The starting design was a 117-residue nanobody modelled against ATPase P from Desulfarculaceae, a target whose sequence here may be just one domain of the protein. The structures were all predicted, and every effect on binding was a computational judgement of the modelled interface, with nothing measured.

Target sequence: MPLVVEVPGWRRLELGHLVLDLNGTLALDGALISGVDALVRSLGERLACHLVTADTFGTAKDLFGPSVRVARITSGREGEQKRDIVEALGAQGVVALGNGANDALMLAAAALGIAVLGPEGAAPAALTAADVVCAGPLEALGLLTNPDRLRATLRR

Starting nanobody: QVQLQESGGGLVQPGGSLRLSCAASGSISSADFMGWYRQAPGKQREPVAISLKRGRTIYAEPVKGRFTISRDNAQNKVYLQMNSLKPEDTAVYYCWLVLLELNTQSWGQGTQVTVSS

Predicted complex (target, then binder):
């Protein structure tokens, strides 16, 4: 069942998919930021959740269990691969979270792009592409669990 | 690239106040994002208070209601007023600025804030 949010002065969002960048967005030094796993699992009850990562060590599937699909990408043109995943899911039903330069294309393509400020800030390209900027991953995921906050942040 | 220099850090008792200042080497009137991060010992750097254009602000939850960010575009400065300080606010505070038109992100060198009795 999609997450439906009517945003006055902007658009109606009908979100069925959550696309998540891992490193720099949800995780620090290979470990999830505290509280992220619980929010993603809760959102997985309503959204199909996808973790976009190179997953060099094959451990991404263990971070969230079966509630999150892993969409593996390869080195080279990572931004285009991330955008292609968003497009393949049906971009108008996607919310995407990221913070790096290689997230800009997917943030722009998604119906809702959220830039997450990490320990090293966020790439200017990601900030340009995003509809919303959040101070951390818990705030970003919290917008999706509290649609009134999302509406208030985005209304025009 | 704009250079940023923080000042105003120091030692303060719990419950006290400090005002941090960040001076920019160039105009900040076009800055899309400008504000403050902090890094506590043994922790990763985290955003604290971010000023956007048109008066919008973002505050981290632990500082909401206690810290206030402001800009002075004429003097190319941004300020962080920190009230009701707690030991957990002890950190190096970094000034941060993004100019989207130039595709640049700039950081200051940091100023130490220590809250201790």
């Amino acid at each position: 069942m999609p997450l439906v949010v009517e945003v006055p002065g902007w658009r109606r969002l009908e979100l069925g998919h959550l696309v998540l960048d891992l490193n720099g967005t949800l995780a620090l030094d290979g470990a999830l930021i505290s509280g992220v796993d619980a929010l993603v699992r809760s959102l997985g009850e309503r959204l199909a959740c996808h973790l976009v990562t190179a997953d060099t060590f094959g451990t991404a599937k263990d971070l969230f269990g079966p509630s999150v699909r892993v969409a593996r990408i390869t080195s080279g043109r990572e931004g285009e691969q991330k955008r292609d995943i968003v497009e393949a899911l049906g971009a108008q039903g996607v919310v995407a979270l990221g913070n790096g330069a290689n997230d800009a294309l997917m943030l722009a393509a998604a119906a809702l792009g959220i830039a997450v400020l990490g320990p090293e800030g966020a790439a200017p390209a990601a900030l340009t592409a995003a509809d919303v900027v959040c101070a951390g991953p818990l705030e970003a995921l919290g917008l999706l669990t509290n649609p009134d906050r999302l509406r208030a942040t985005l209304r025009r | 690239q704009v250079q940023l220099q923080e000042s105003g850090g120091g030692l303060v008792q719990p419950g006290g106040s400090l005002r941090l200042s960040c001076a920019a080497s160039g105009s900040i009137s076009s800055a899309d994002f400008m504000g403050w991060y902090r890094q506590a010992p043994g922790k990763q750097r985290e955003p604290v208070a971010i000023s956007l254009k048109r008066g919008r602000t973002i505050y981290a939850e632990p500082v909401k209601g206690r810290f206030t960010i402001s800009r002075d575009n004429a003097q190319n400065k941004v300020y962080l007023q920190m009230n009701s300080l707690k030991p957990e606010d002890t950190a190096v505070y970094y000034c941060w600025l993004v100019l989207l038109e130039l595709n640049t992100q700039s950081w200051g060198q940091g100023t130490q804030v220590t809250v201790s009795s």

Residues are numbered sequentially along each chain, without an antibody numbering scheme. The nanobody met the target with its framework as well as its CDR loops. The site comprised a target loop from Leu117 to Ala123, the helix after it bearing Pro124 and Leu127, and a strand around Val133.

From the nanobody's framework, Tyr37 and Arg45 hydrogen-bonded to the backbone of target Gly118 and Pro119, respectively. Gln44 lay against target Leu28 and Pro119 and hydrogen-bonded to Asp29, Pro47 met target Leu117 and Ala135, and Trp107 rested on target Glu120. Phe33 of CDR1 and Ile58 of CDR2 both reached the target strand. CDR3 followed the loop and helix with Trp96, Val98, Leu100 and Gln105. Every change described below was made in the nanobody, and each candidate was compared with the working design, meaning the best one up to that point.

The first candidate carried Trp96Phe. This CDR3 tryptophan had been in contact with Leu117 and Gly121 in the target loop. The candidate ranked far worse and was set aside. It could not be placed on the target with confidence, so there were no new contacts to interpret. Phenylalanine is aromatic but smaller than tryptophan, and the broad indole ring may have been needed to fill the space against the loop or to support neighbouring nanobody side chains.

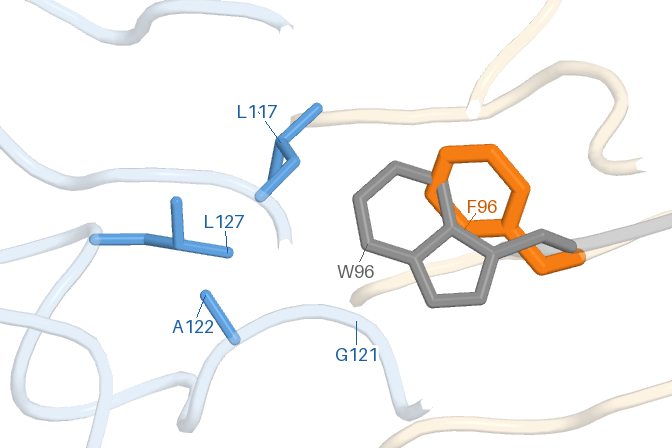
Trp96Phe laid onto the earlier design's pose near target Leu117, Gly121, Ala122 and Leu127, with the old side chain in gray, the new one in orange and the target's residues in blue. Dashes in these pictures mark polar contacts in a single prediction; the text follows the consensus of the predictions, so the two can differ.

Val98Met changed a CDR3 residue that sat against Pro124 and Leu127 of the target helix. It was expected to reduce affinity and was not kept. Methionine met the same helix residues, while nanobody Tyr37 gained contact with target Pro119 and nanobody Leu100 with target Leu127. However, Trp96 lost target Leu117, and Gln105 lost its hydrogen bond to target Ala122. A longer side chain here probably nudged CDR3 out of its fit along the loop.

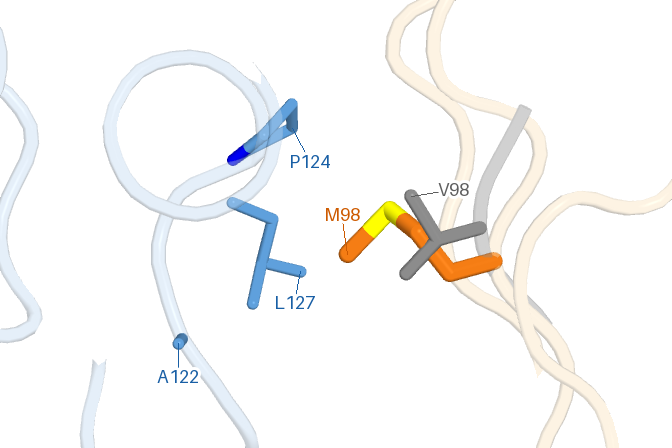
Val98Met beside target Ala122, Pro124 and Leu127.

Next came Gln105Leu, at a CDR3 position that hydrogen-bonded to the backbone of target Glu120 and Ala122. This candidate was expected to be a much weaker binder, and it gave no reliable pose. Leucine is close to glutamine in size, but its side chain can neither donate nor accept a hydrogen bond. The loop's backbone would plausibly have been left without a polar partner.

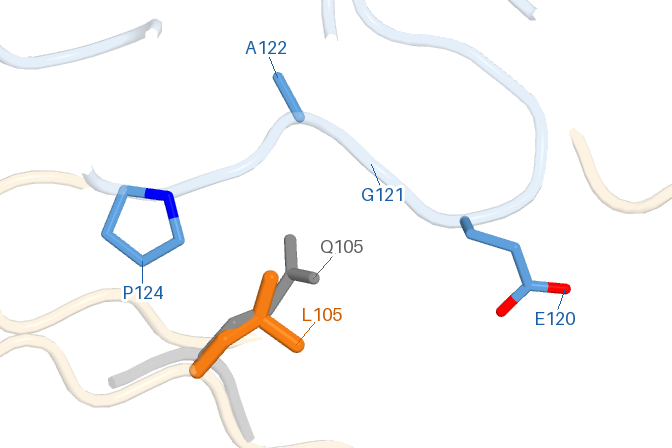
Gln105Leu with target Glu120, Gly121, Ala122 and Pro124.

Gln105Ile replaced the same glutamine, the partner of the target's Glu120 and Ala122 backbone, with a side chain that branches closer to the main chain. It too ranked far worse, with no dependable placement on the target. That two differently shaped hydrocarbons fared alike suggested that the missing amide was the problem. The starting sequence remained the working design.

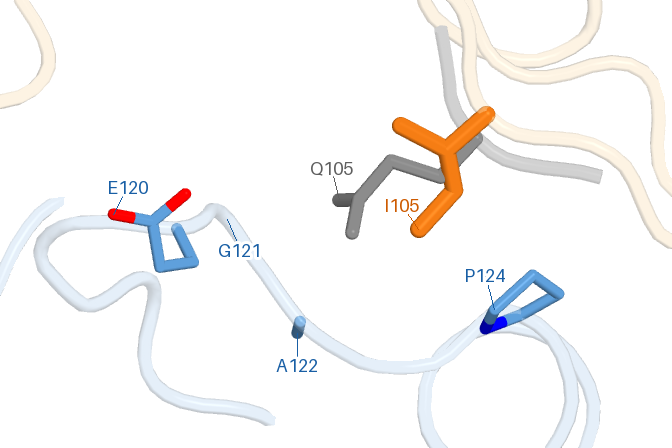
Gln105Ile with target Glu120, Gly121, Ala122 and Pro124.

Phe33Tyr added a hydroxyl to the CDR1 ring that lay across target Leu127 and Val133. The candidate ranked about the same and was not adopted. Tyrosine kept both contacts and made no new hydrogen bond. The ring appeared to do the work on this nonpolar patch, with the hydroxyl tolerated but unused.

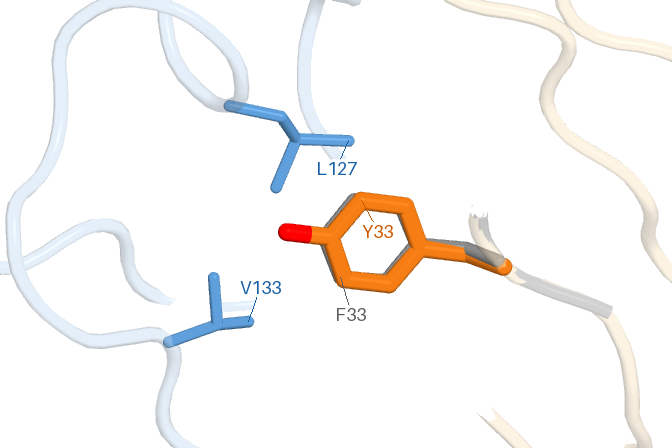
Phe33Tyr next to target Leu127 and Val133.

Leu100Ala shortened a CDR3 side chain that had leaned on target Pro124. The change was expected to enhance affinity, and this candidate became the working design. Alanine itself only grazed target Thr128, but in CDR2, Leu52 gained contact with target Val133 and Ile58 with target Cys134. Removing bulk beside the helix may have let the nanobody settle closer to the strand. A side chain can touch the target and still hinder the overall fit.

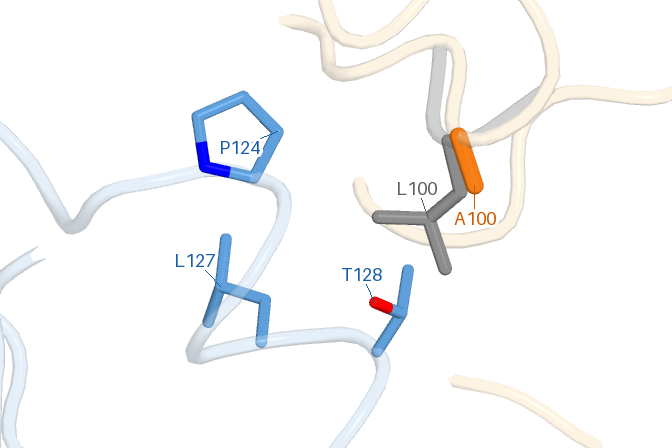
Leu100Ala near target Pro124, Leu127 and Thr128.

The following candidate combined Ile58Val and Val98Ala. In the working design, Ile58 lay against target Cys134 and Ala135, and Val98 against target Pro124 and Leu127. The pair ranked better, and both changes were carried forward. Val58 met Val133 and Ala135, while Ala98 kept only Pro124. Nanobody Trp96 exchanged contact with target Leu117 for Gly121, and Gln105 lost its bond to target Glu120 while keeping the one to Ala122. Smaller side chains may have allowed a more comfortable fit, although the gain could not be assigned to either change alone.

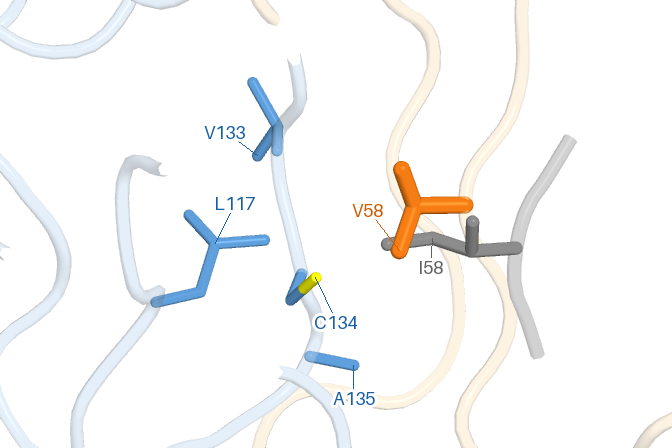
Ile58Val with target Leu117, Val133, Cys134 and Ala135.

Tyr59Glu put a negative charge at a CDR2 position that only brushed target Ala135 and Glu139. Predicted affinity was essentially unchanged, and the working design kept its tyrosine. The glutamate had just a marginal contact with Glu139. Like charges might have repelled, but this position probably lay too far out on the rim for its chemistry to matter much.

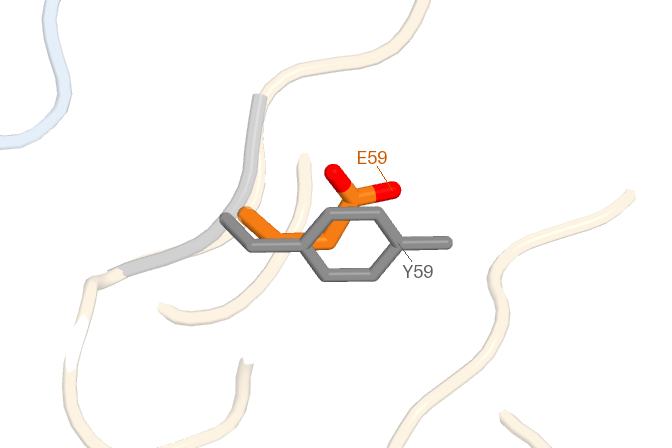
Tyr59Glu, with no target residue close enough to be drawn.

Phe33Gln and Thr104Leu were then made together. Phe33 was resting on target Leu127, whereas Thr104 in CDR3 scarcely reached target Pro124. The candidate ranked far worse and was dropped. Gln33 still met Leu127 and Leu104 remained peripheral, but nanobody Val58 lost target Val133. Putting a polar amide in place of an aromatic ring on a nonpolar patch was a plausible cause, and it agreed with the tolerance of tyrosine there. The change at 104 could also have contributed.

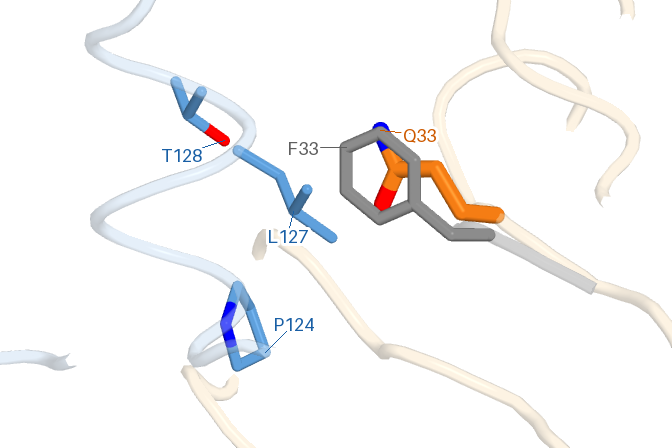
Phe33Gln near target Pro124, Leu127 and Thr128.

Another pair, Phe33Tyr with Ala98Tyr, altered two residues facing the target helix, the first in contact with Leu127 and the second with Pro124. A large drop in affinity was expected, and no trustworthy pose emerged. Since Phe33Tyr alone had been neutral, albeit in an earlier background, suspicion fell mainly on Tyr98. A bulky ring where even methionine had been unfavourable would probably crowd the helix, though the two tyrosines might also have crowded each other. Neither was kept.

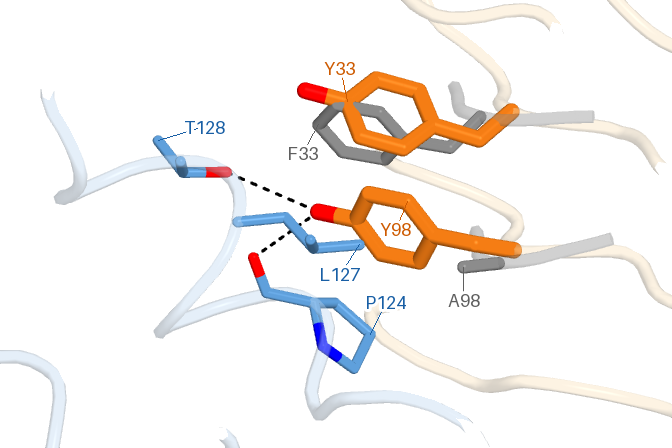
Ala98Tyr and Phe33Tyr with target Pro124, Leu127 and Thr128.

Gln105Leu was tried again in the current working design, where the glutamine hydrogen-bonded to the backbone of target Ala122. The candidate ranked worse and was not retained. This time a pose was available, and it showed leucine against Ala122 and Pro124 with the hydrogen bond gone. Nanobody Tyr37 gained a bond to the backbone of target Gly121, but Arg45 lost its bond to target Pro119 and Trp96 lost contact with Gly121. The added nonpolar contact apparently did not make up for the disturbed grip on the loop.

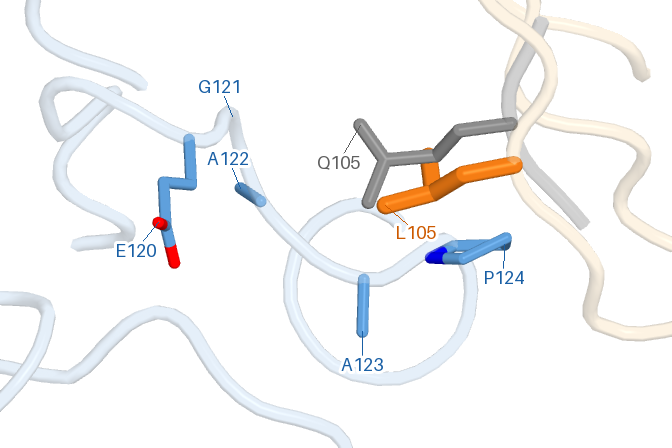
Gln105Leu beside the target stretch from Glu120 to Pro124.

Leu52Tyr and Thr104Arg enlarged a CDR2 residue in contact with target Val133 and a CDR3 residue at the fringe of target Pro124. This combination was expected to be a much weaker binder, so the working design stood. Tyr52 still met Val133, and Arg104 hardly engaged the target. Nanobody Gln105 gained contact with target Pro124, but Val58 lost target Ala135 and Trp96 lost target Gly121. The larger ring may have displaced its neighbours from the strand. However, both candidates that altered Thr104 had fared badly, and neither separated its effect from that of the accompanying change.

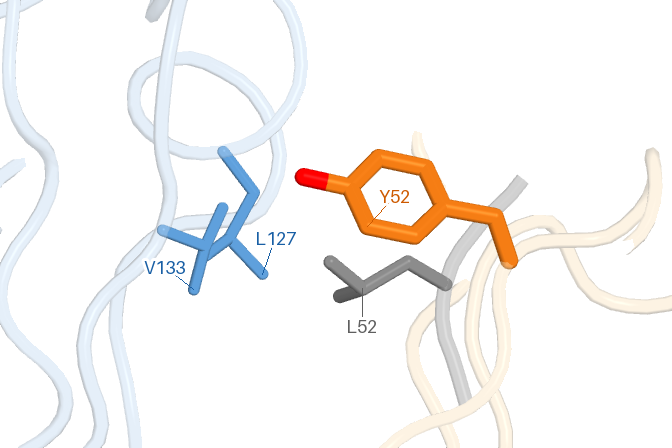
Leu52Tyr next to target Leu127 and Val133.

Asn103Tyr changed a CDR3 residue that lightly touched target Pro124 and Ala125. It was expected to reduce affinity and was left out. Tyrosine made only a glancing contact with Pro124, and no other contacts shifted, so the interface offered little explanation. Asparagine often suits tight turns, and an effect on the shape of CDR3 was one possibility.

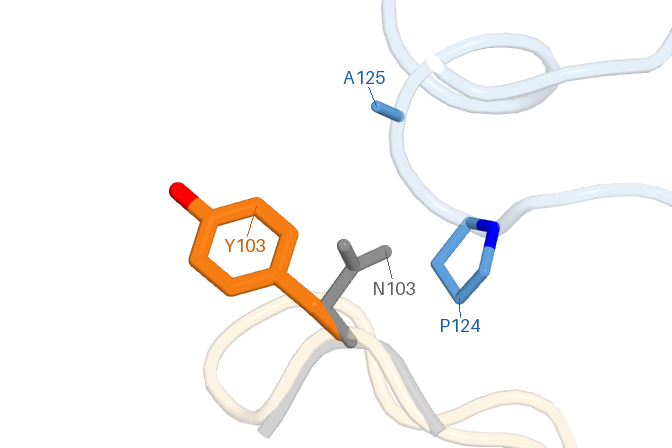
Asn103Tyr near target Pro124 and Ala125.

Ala98Gly removed the methyl group that lay against target Pro124. The candidate ranked better and became the working design. Glycine made only faint contact with Pro124, nanobody Trp96 lost target Gly121, and nanobody Arg56 came close to target Arg156, a pairing of like charges. These contacts did not account for the gain. The series at position 98 was more informative: methionine had ranked below valine, and glycine now ranked above alanine, each as a single change. Room for the helix, or perhaps extra backbone freedom, seemed to matter more than side-chain contact.

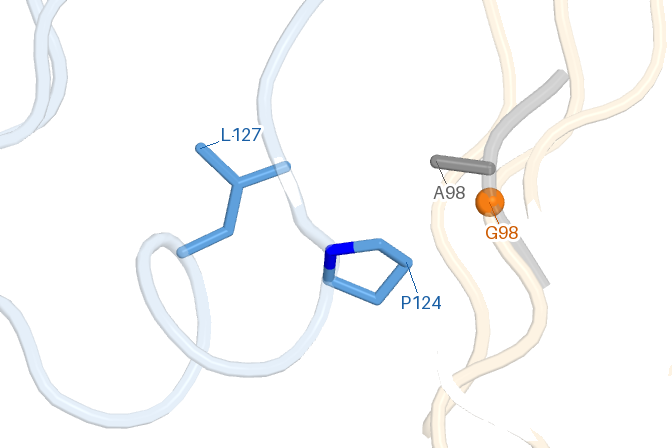
Ala98Gly with target Pro124 and Leu127.

Arg54Lys exchanged one positive side chain for another at a CDR2 position with no consistent target contact. The ranking hardly moved, and arginine stayed. Lysine did not engage the target either, so a neutral result was reasonable for such a conservative change away from the interface.

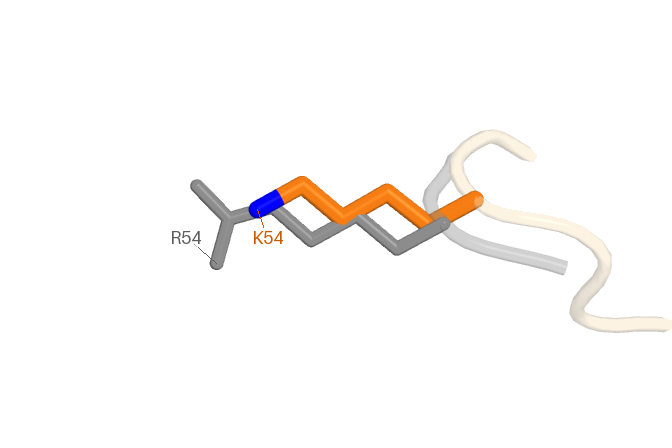
Arg54Lys, with no target residue near enough to be shown.

Gln105Phe placed an aromatic ring where glutamine hydrogen-bonded to the backbone of target Ala122. It was expected to reduce affinity sharply and was not adopted. Phenylalanine lay against target Pro124 without that bond, and nanobody Arg56 was no longer close to target Arg156. Any relief of charge repulsion was evidently insufficient. As with leucine and isoleucine, the likely cost was the loss of a polar partner for the loop backbone.

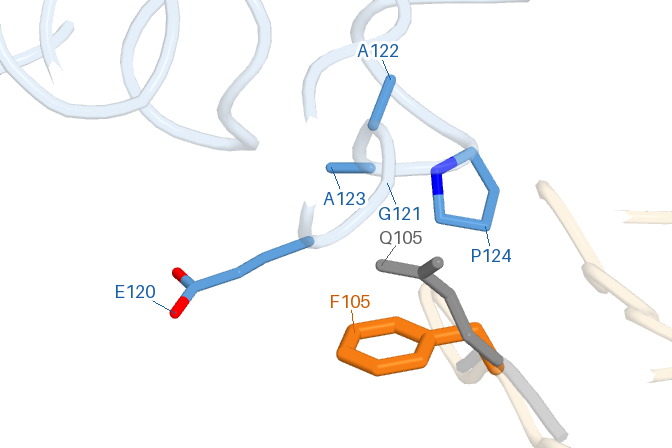
Gln105Phe beside the target stretch from Glu120 to Pro124.

The best design overall was therefore the one that introduced Gly98. Relative to the start it carried Ile58Val, Val98Gly and Leu100Ala, each a reduction in side-chain size. It ranked far better than the starting design, and its interface was predicted with confidence.

Final nanobody: QVQLQESGGGLVQPGGSLRLSCAASGSISSADFMGWYRQAPGKQREPVAISLKRGRTVYAEPVKGRFTISRDNAQNKVYLQMNSLKPEDTAVYYCWLGLAELNTQSWGQGTQVTVSS

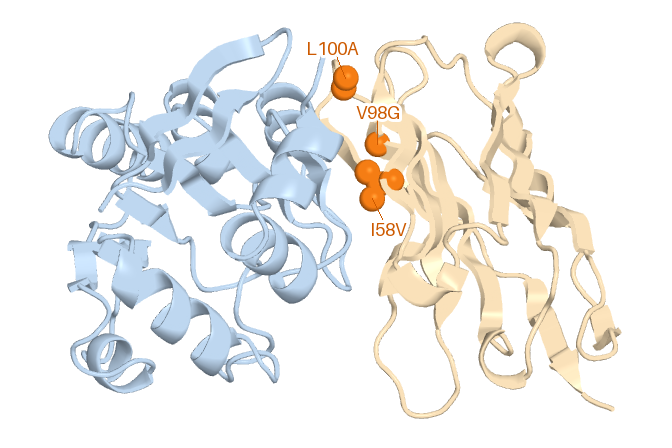
The whole final complex, with the target in pale blue, the nanobody in pale orange and the side chains that differ from the start as orange spheres.

Taken together, the predictions favoured a binder that gave the target loop polar partners for its backbone. In the final model, nanobody Tyr37, Arg45 and Gln105 bonded to target Gly118, Pro119 and Ala122, respectively, and Asn103 bonded to the backbone of Ala125 in the helix. Of these, Gln105 was the best tested, and every nonpolar replacement ranked worse. Nanobody Gln44, Pro47, Ile50 and Trp107 also lined the loop, though they were never varied.

On the helix and strand, the predictions favoured nonpolar contact with ample clearance. That meant an aromatic ring at nanobody position 33 against target Pro124 and Leu127, tryptophan at 96, which finally lay against Leu127, and modest aliphatic residues at 52 and 58 against target Val133. Positions 98 and 100, facing the helix, did best with glycine and alanine, while the changes tried at 54 and 59 made little difference. The things to avoid were bulk at 98, a smaller ring at 96, tyrosine at 103, and above all trading the backbone hydrogen bond at 105 for hydrophobic contact.